The target is an alpha/beta fold hydrolase from Salinibacter altiplanensis.

Target sequence: MIDSVQARQKRLLQAVRTAPDSAAIVEQVRSMLKKQGLPEGPAQSQVEKVTSPWARFFVRYDPAPTLRQVDVPVLALYGSTDLQVPPEQNADPMREALRTCPSDDVTVRVMDGLNHLFQPAETGLPTQYAQIDTTMAPRALEAVSSWIQERTAAE

Starting nanobody, numbered sequentially along the chain: QVQLQESGGGLVQTGGSLRLSCKASGRYESILDMAWSRQAPGKQREFVASIDVKTGRTYYSGSVKGRFTVSRDNAKETVYLQMNDLKPEDSAVYYCAALDLGIIGGDREYRDYWGRGTQVTVSS

Folding the sequences together gives this model.
Amino acid sequence: MIDSVQARQKRLLQAVRTAPDSAAIVEQVRSMLKKQGLPEGPAQSQVEKVTSPWARFFVRYDPAPTLRQVDVPVLALYGSTDLQVPPEQNADPMREALRTCPSDDVTVRVMDGLNHLFQPAETGLPTQYAQIDTTMAPRALEAVSSWIQERTAAE
Amino acid sequence: QVQLQESGGGLVQTGGSLRLSCKASGRYESILDMAWSRQAPGKQREFVASIDVKTGRTYYSGSVKGRFTVSRDNAKETVYLQMNDLKPEDSAVYYCAALDLGIIGGDREYRDYWGRGTQVTVSS
Repeated sequence: MIDSVQARQKRLLQAVRTAPDSAAIVEQVRSMLKKQGLPEGPAQSQVEKVTSPWARFFVRYDPAPTLRQVDVPVLALYGSTDLQVPPEQNADPMREALRTCPSDDVTVRVMDGLNHLFQPAETGLPTQYAQIDTTMAPRALEAVSSWIQERTAAE
Repeated sequence: QVQLQESGGGLVQTGGSLRLSCKASGRYESILDMAWSRQAPGKQREFVASIDVKTGRTYYSGSVKGRFTVSRDNAKETVYLQMNDLKPEDSAVYYCAALDLGIIGGDREYRDYWGRGTQVTVSS
């Protein structure tokens, strides 16, 4: 289930990234969604979301050159069960890009057992977000607040 | 805790050579790589070279590739930067950094530790 969902999302993003122009992107995405059985209305709504100018910019954007110029403190947090922003595909490239930047204060932390919303979860399935009683785990909140306090010490 | 101590800086003529050393102490076994960066007056600190301390794989900035060599001696917990064919634009404070992987309550935390730096001055 999880791998199948990720595989389909990956193909959709690949199609958006590689299409030669915006009209080609729209037709390719529409065809893919119809093959998946989406009715015309929901398929059109999804097409509009993923082919918007902002979505196309987002999918094609490479953040590494910008990250290599960061000269301020950075905290990057990831949840180990996050299926939307998986740490194995995101935390390592983040560390790599920031390794060469001018900042001397970079921390990348993968928080064990937290999903995309930083809720305690053994799986990161988005269908489970509403079923989990907690919002963001207290230890994630503490990590952020402590990081901020250490750099902004009130006088 | 990881502590870094740079040595080997100094004054050298254009075309000359220097070898910098960075000794790591504390939790050397948790270090993933070590890197050299440099900062000239009025400029941002820039990456120079790095070495994966487990595999020996090296990386260099374009401005130093072919002239500088980074190396390691894990038995001495030390990384070196051999700087050859030095130019006035290589003048800077050179900093050693170590990328540490810490385990904090089950979390994996990647954090750099930095040395205090050593001055390299290349005269015309």

All structures and changes in binding described here were predicted by computation, and none was measured.

The first variant changed the binder's Ala98 to Gln, Arg108 to Trp and Glu109 to Tyr, all in CDR3. Computed binding went down sharply. Ala98 had only grazed the target's Arg99, Arg108 had made backbone hydrogen bonding and packing contact with its Val110, and Glu109 had formed a salt bridge with its Arg109. Tyrosine cannot supply that negative charge, but no reliable pose emerged to show which mutation mattered. The starting sequence remained the working design.

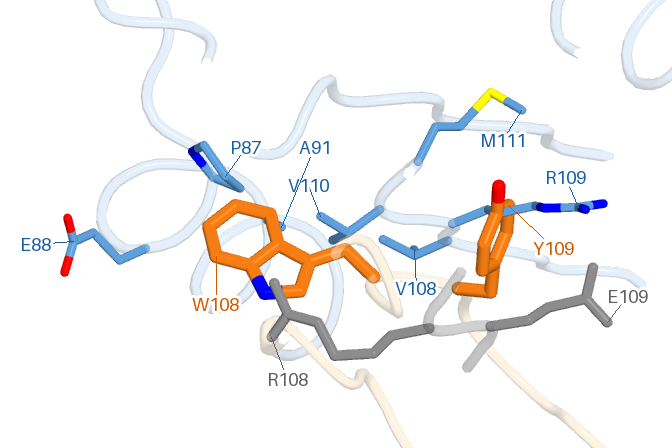
Arg108 to Trp and Glu109 to Tyr, overlaid on the earlier pose near target Val108 through Met111, with old side chains gray, new ones orange and target residues blue. These views use one predicted model apiece and draw its polar contacts as dashes; some don't hold up in repeat predictions, and the text doesn't count them.

Mutating the binder's Arg111 to Ile, in CDR3, was predicted to be very harmful. Arg111 had sat near the target's Arg151, so removing its positive charge might have relieved a repulsion. Yet the variant had no dependable pose and was dropped, a result the original contacts do not explain.

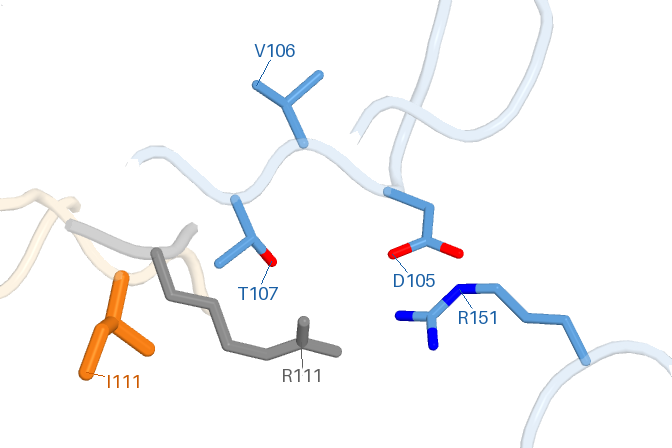
Arg111 to Ile, overlaid on the earlier pose near target Val106, Thr107 and Arg151.

With the binder's Arg108 changed to Glu, the modelled interaction got much weaker. Glutamate could in principle keep the backbone hydrogen bonding to the target's Val110, but no convincing complex formed. The arginine's packing or its charge may therefore have mattered, and it was retained.

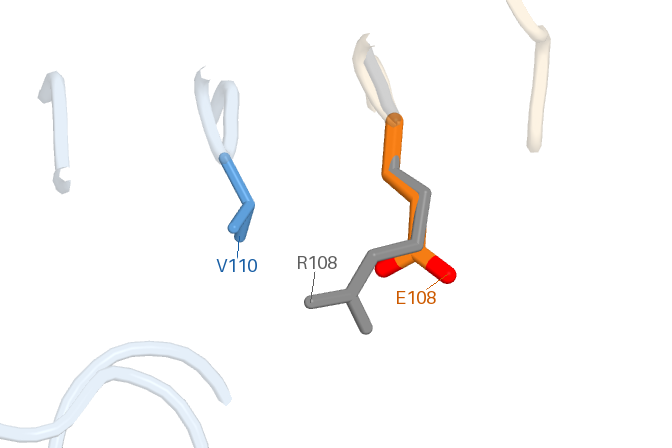
Arg108 to Glu, shown with target Val110.

A variant carrying Arg111 to Tyr was predicted to bind far worse. Like isoleucine, tyrosine removed the positive charge near the target's Arg151 and left the pose uncertain. Arg111 stayed, perhaps serving the shape of CDR3 in a way its contacts did not reveal.

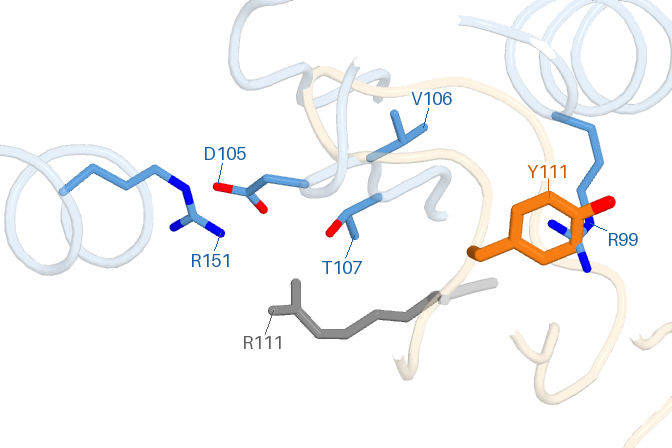
Arg111 to Tyr, overlaid on the earlier pose near target Val106, Thr107 and Arg151.

In CDR1, the binder's Asp33 was changed to Gly, and computed binding fell steeply. The aspartate had formed a salt bridge with Arg99, on a target helix. Glycine has no side chain to offer and also makes the backbone more flexible. The variant found no reliable pose and was set aside.

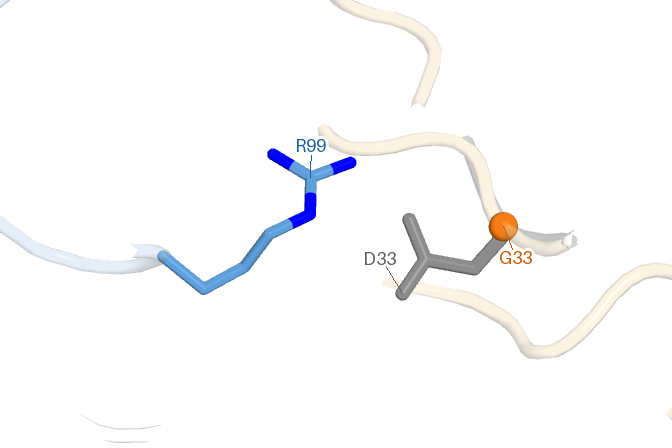
Asp33 to Gly, overlaid on the earlier pose beside target Arg99.

Three CDR3 mutations came together next: Ile104 to Met, Arg108 to Ser and Tyr110 to Phe. The variant was predicted to bind much more weakly. Ile104 had brushed the target's Arg109, while the binder's Arg108 and Tyr110 had paired through their backbones with the target strand at Val110 and Val108. Shortening Arg108 could have cost packing, but without a trustworthy pose the cause stayed open, and none of the three was kept.

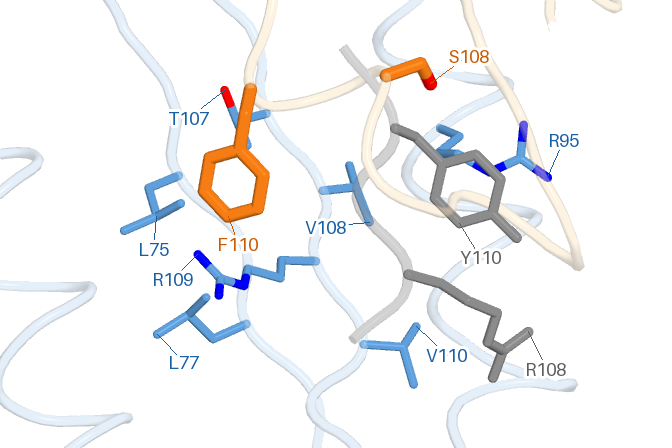
Tyr110 to Phe and Arg108 to Ser, overlaid on the earlier pose near target Arg95, Val108 and Val110.

Changing the binder's Asp107 to Met, Arg108 to Asp and Glu109 to Arg weakened the modelled interaction greatly. Asp107 had made salt bridges with the target's Arg109 and Arg139, and Glu109 had shared that Arg109. The mutations removed both acids and put a positive charge in place of one, which probably suited this basic patch poorly. The variant could not be placed with confidence and was discarded.

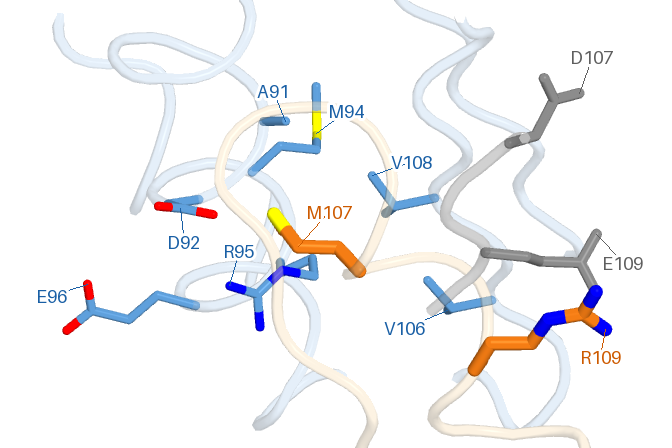
Asp107 to Met and Glu109 to Arg, overlaid on the earlier pose near target Arg95, Glu96 and Val108.

The binder's Asp33 to Ala mutation was predicted to be strongly harmful. Again the salt bridge to the target's Arg99 was impossible, and no firm pose appeared. Since alanine lacks glycine's unusual flexibility, the missing carboxylate was the likelier explanation for both results. Asp33 stayed.

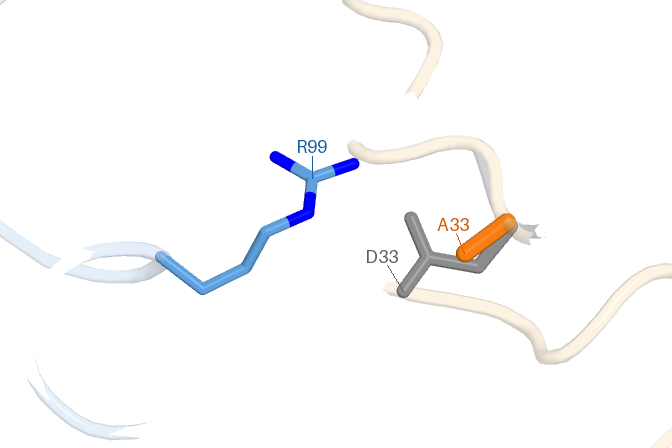
Asp33 to Ala, overlaid on the earlier pose beside target Arg99.

When the binder's Tyr59 was changed to Arg, in CDR2, computed binding went up. The tyrosine had no lasting contact with the target, whereas the arginine formed a salt bridge with the target's Glu96. A long, positive side chain apparently reached an acid on the same helix that carries Arg99. This variant became the working design.

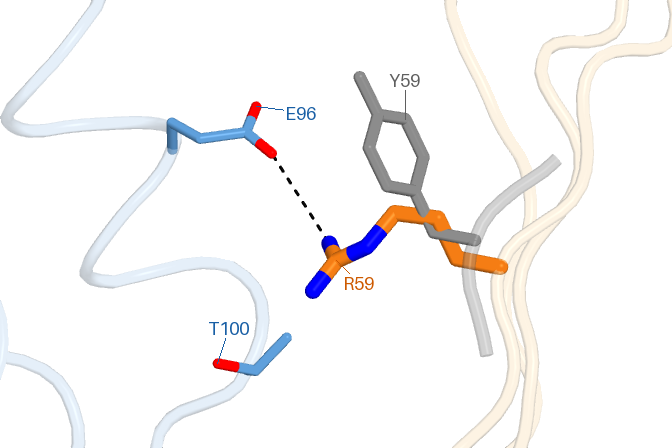
Tyr59 to Arg, shown with target Glu96 and Thr100.

Added to that design, the CDR2 mutation Ser50 to Val was predicted to be helpful. Serine had made no consistent target contact. Valine lightly touched the target's Arg99, and the binder's Asp33 now packed against that arginine as well as pairing with its charge. The small hydrophobic group may have made the fit around Arg99 snugger. Val50 was carried forward.

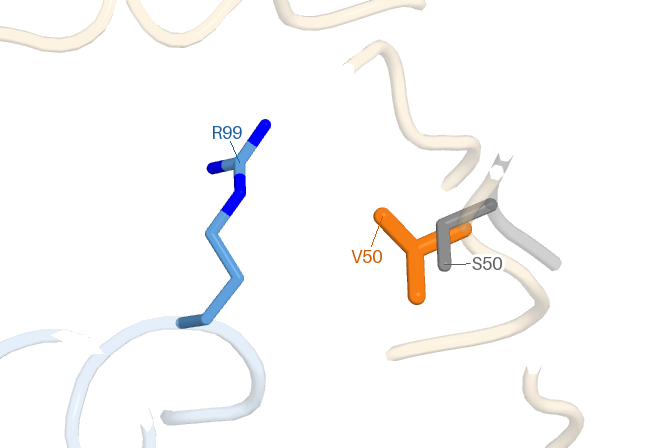
Ser50 to Val, shown with target Arg99.

The next variant combined the binder's Val50 to Leu with Leu99 to Lys and Asp112 to Ala in CDR3, and was predicted to bind worse. Leu50 packed more fully against the target's Arg99. However, Lys99 traded leucine's packing on the target's Arg95 and Arg99 for a hydrogen bond to the Arg99 backbone, and Ala112 exchanged a salt bridge with Arg99 for backbone hydrogen bonding with the target's Val106.

Elsewhere, the binder's Gln44 gained packing on target Asp71 and its Arg108 a salt bridge with target Asp92, but its Arg59 came close to the like-charged Arg99. Lost packing and excess positive charge around Arg99 may have outweighed the gains, though no single mutation could be blamed. The working design was unchanged.

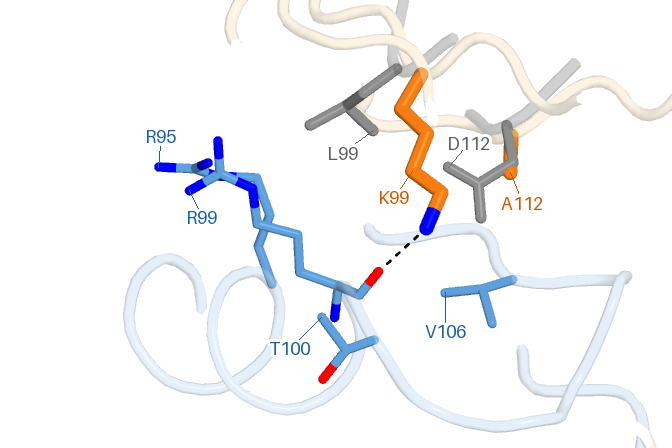
Leu99 to Lys and Asp112 to Ala, shown with target Arg95, Arg99, Thr100 and Val106.

Leu32 to Ile in CDR1 was then joined with Asp100 to Arg and Asp112 to Pro in CDR3. This variant was predicted to bind more tightly. Binder positions 32 and 100 had no persistent target contact before or after. Pro112 gave up the salt bridge to the target's Arg99 and packed against its Val106, so that bridge was evidently dispensable in this setting. Proline's nonpolar ring suits a valine and may also have stiffened the loop, but the gain could only be credited to the set. All three entered the working design.

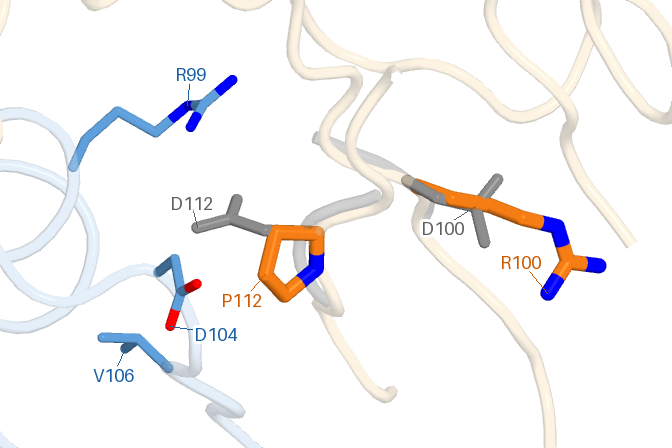
Asp112 to Pro and Asp100 to Arg, shown with target Arg99, Asp104 and Val106.

Computed binding dropped a long way with the CDR3 mutations Ala97 to Pro, Leu99 to Ile and Arg111 to Glu. Ala97 had skimmed the target's Arg99, Leu99 had rested against its Arg95 and Arg99, and Arg111 now made only light contact with its Val106 and Thr107. Proline or the branched isoleucine might have distorted the base of the loop, and replacing Arg111 had been costly before. No reliable pose was available to separate these possibilities, and the variant was dropped.

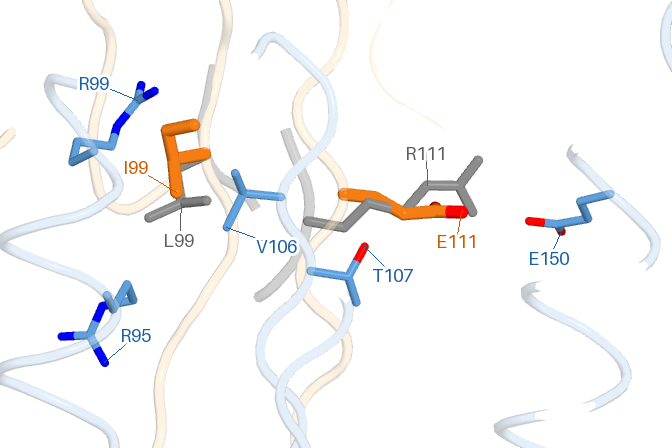
Leu99 to Ile and Arg111 to Glu, overlaid on the earlier pose near target Arg95, Arg99, Val106 and Thr107.

Changing the binder's Asp107 to Trp on its own made the modelled interaction far weaker. Besides its salt bridges to the target's Arg109 and Arg139, the aspartate had packed against Met111 and hydrogen bonded to the backbone of the target's Asp112. A bulky, uncharged ring was probably a poor substitute in this polar site. No credible pose resulted, and Asp107 was retained.

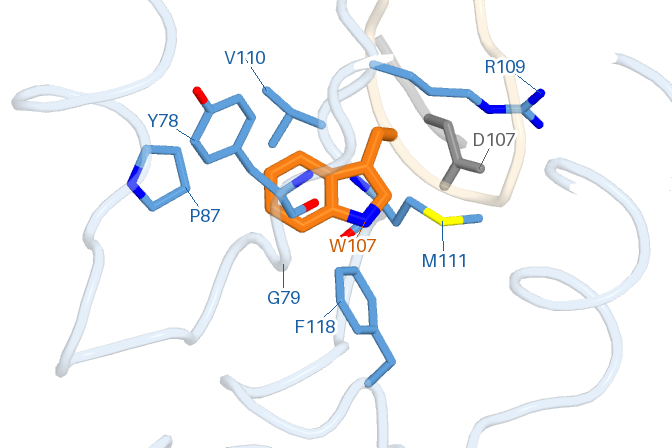
Asp107 to Trp, overlaid on the earlier pose near target Arg109, Val110 and Met111.

The binder's Tyr110 to Phe mutation, tested alone, was predicted to be harmless, leaving binding about level. Phenylalanine kept the packing against the target's Arg95 and Val108 and the backbone hydrogen bonding with Val108. The hydroxyl thus seemed unnecessary, which suggests that the earlier variant containing Phe110 suffered mainly from its other mutations. With no clear gain, the working design kept tyrosine.

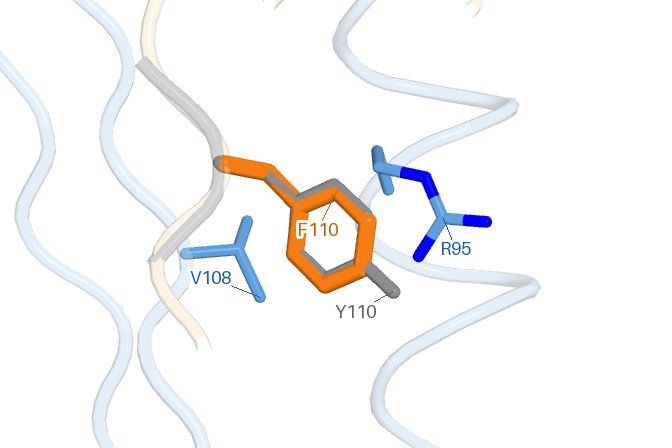
Tyr110 to Phe, shown with target Arg95 and Val108.

A variant with the binder's Glu109 to Pro, Arg111 to Lys and Pro112 to Val was predicted to bind much worse. Glu109 had lain against the target's Thr107 and paired with its Arg109, while Arg111 and Pro112 had been near its Val106. Proline removes the charge and tends to disrupt an extended strand, making it a plausible cause. The pose was too uncertain to confirm this, and the mutations were not adopted.

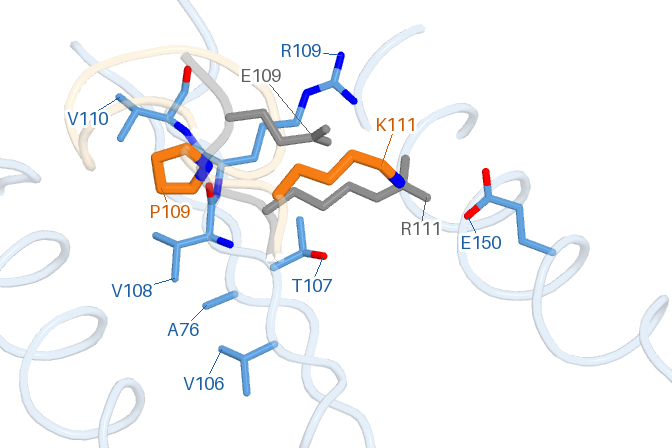
Glu109 to Pro and Arg111 to Lys, overlaid on the earlier pose along target Val106 through Val110.

Mutating the binder's Asp107 to Ser, Glu109 to Ala and Arg111 to Ser sent computed binding far down. These short, neutral side chains could not form the salt bridges to the target's Arg109 and Arg139, and Arg111's light contact with the strand was probably lost too. Each could have contributed. The variant had no dependable pose, and the working design stood.

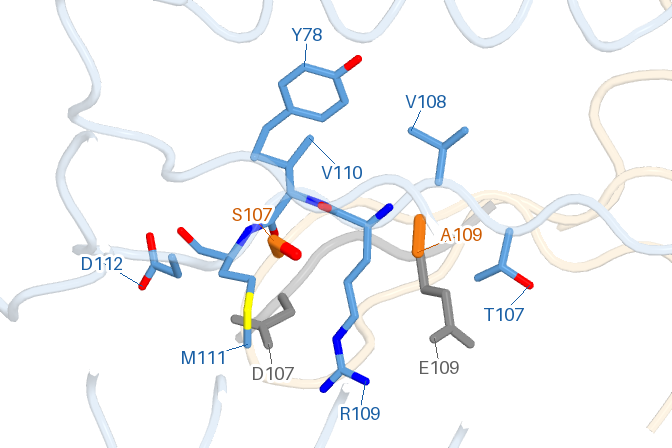
Asp107 to Ser and Glu109 to Ala, overlaid on the earlier pose along target Thr107 through Asp112.

The best design overall carried Leu32 to Ile, Ser50 to Val, Tyr59 to Arg, Asp100 to Arg and Asp112 to Pro. It was predicted to bind far better than the starting nanobody, with a confidently modelled interface.

Final sequence: QVQLQESGGGLVQTGGSLRLSCKASGRYESIIDMAWSRQAPGKQREFVAVIDVKTGRTRYSGSVKGRFTVSRDNAKETVYLQMNDLKPEDSAVYYCAALRLGIIGGDREYRPYWGRGTQVTVSS

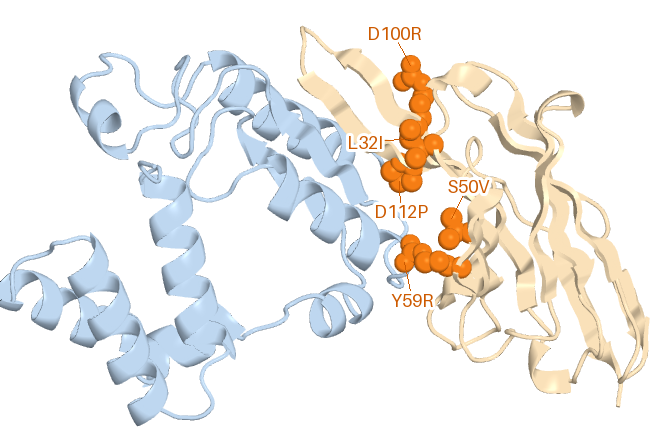
The whole final complex, with the target pale blue, the binder pale orange and side chains that differ from the start as orange spheres.

Against this target, the predictions favor a CDR3 that runs along the strand from Val106 to Met111. On the binder, that means acids at 107 and 109 facing the target's Arg109 and Arg139, arginine at 108, and an aromatic ring, Tyr or Phe, at 110. Proline at 112 fit against the target's Val106, although it was never tested alone.

At the target helix, the predictions favor binder Asp33 paired with Arg99, Leu99 packed against Arg95 and Arg99, and a small hydrophobic valine at 50. Arginine at 59 helped and reached the target's Glu96 when introduced, though that salt bridge was not among the final model's main contacts. The binder's framework residues Gln44, Arg45, Phe47 and Trp114 covered the target's Asp71, Thr100, Pro102 and Asp104, but were never varied.

The predictions argue against removing the binder's acids at 33, 107 and 109 and, more tentatively, against placing lysine at 99 beside the target's arginines. They also favor keeping the binder's Arg108 and Arg111. Every variant that replaced either was predicted to bind far worse, even though Arg111's contacts gave little reason to expect it.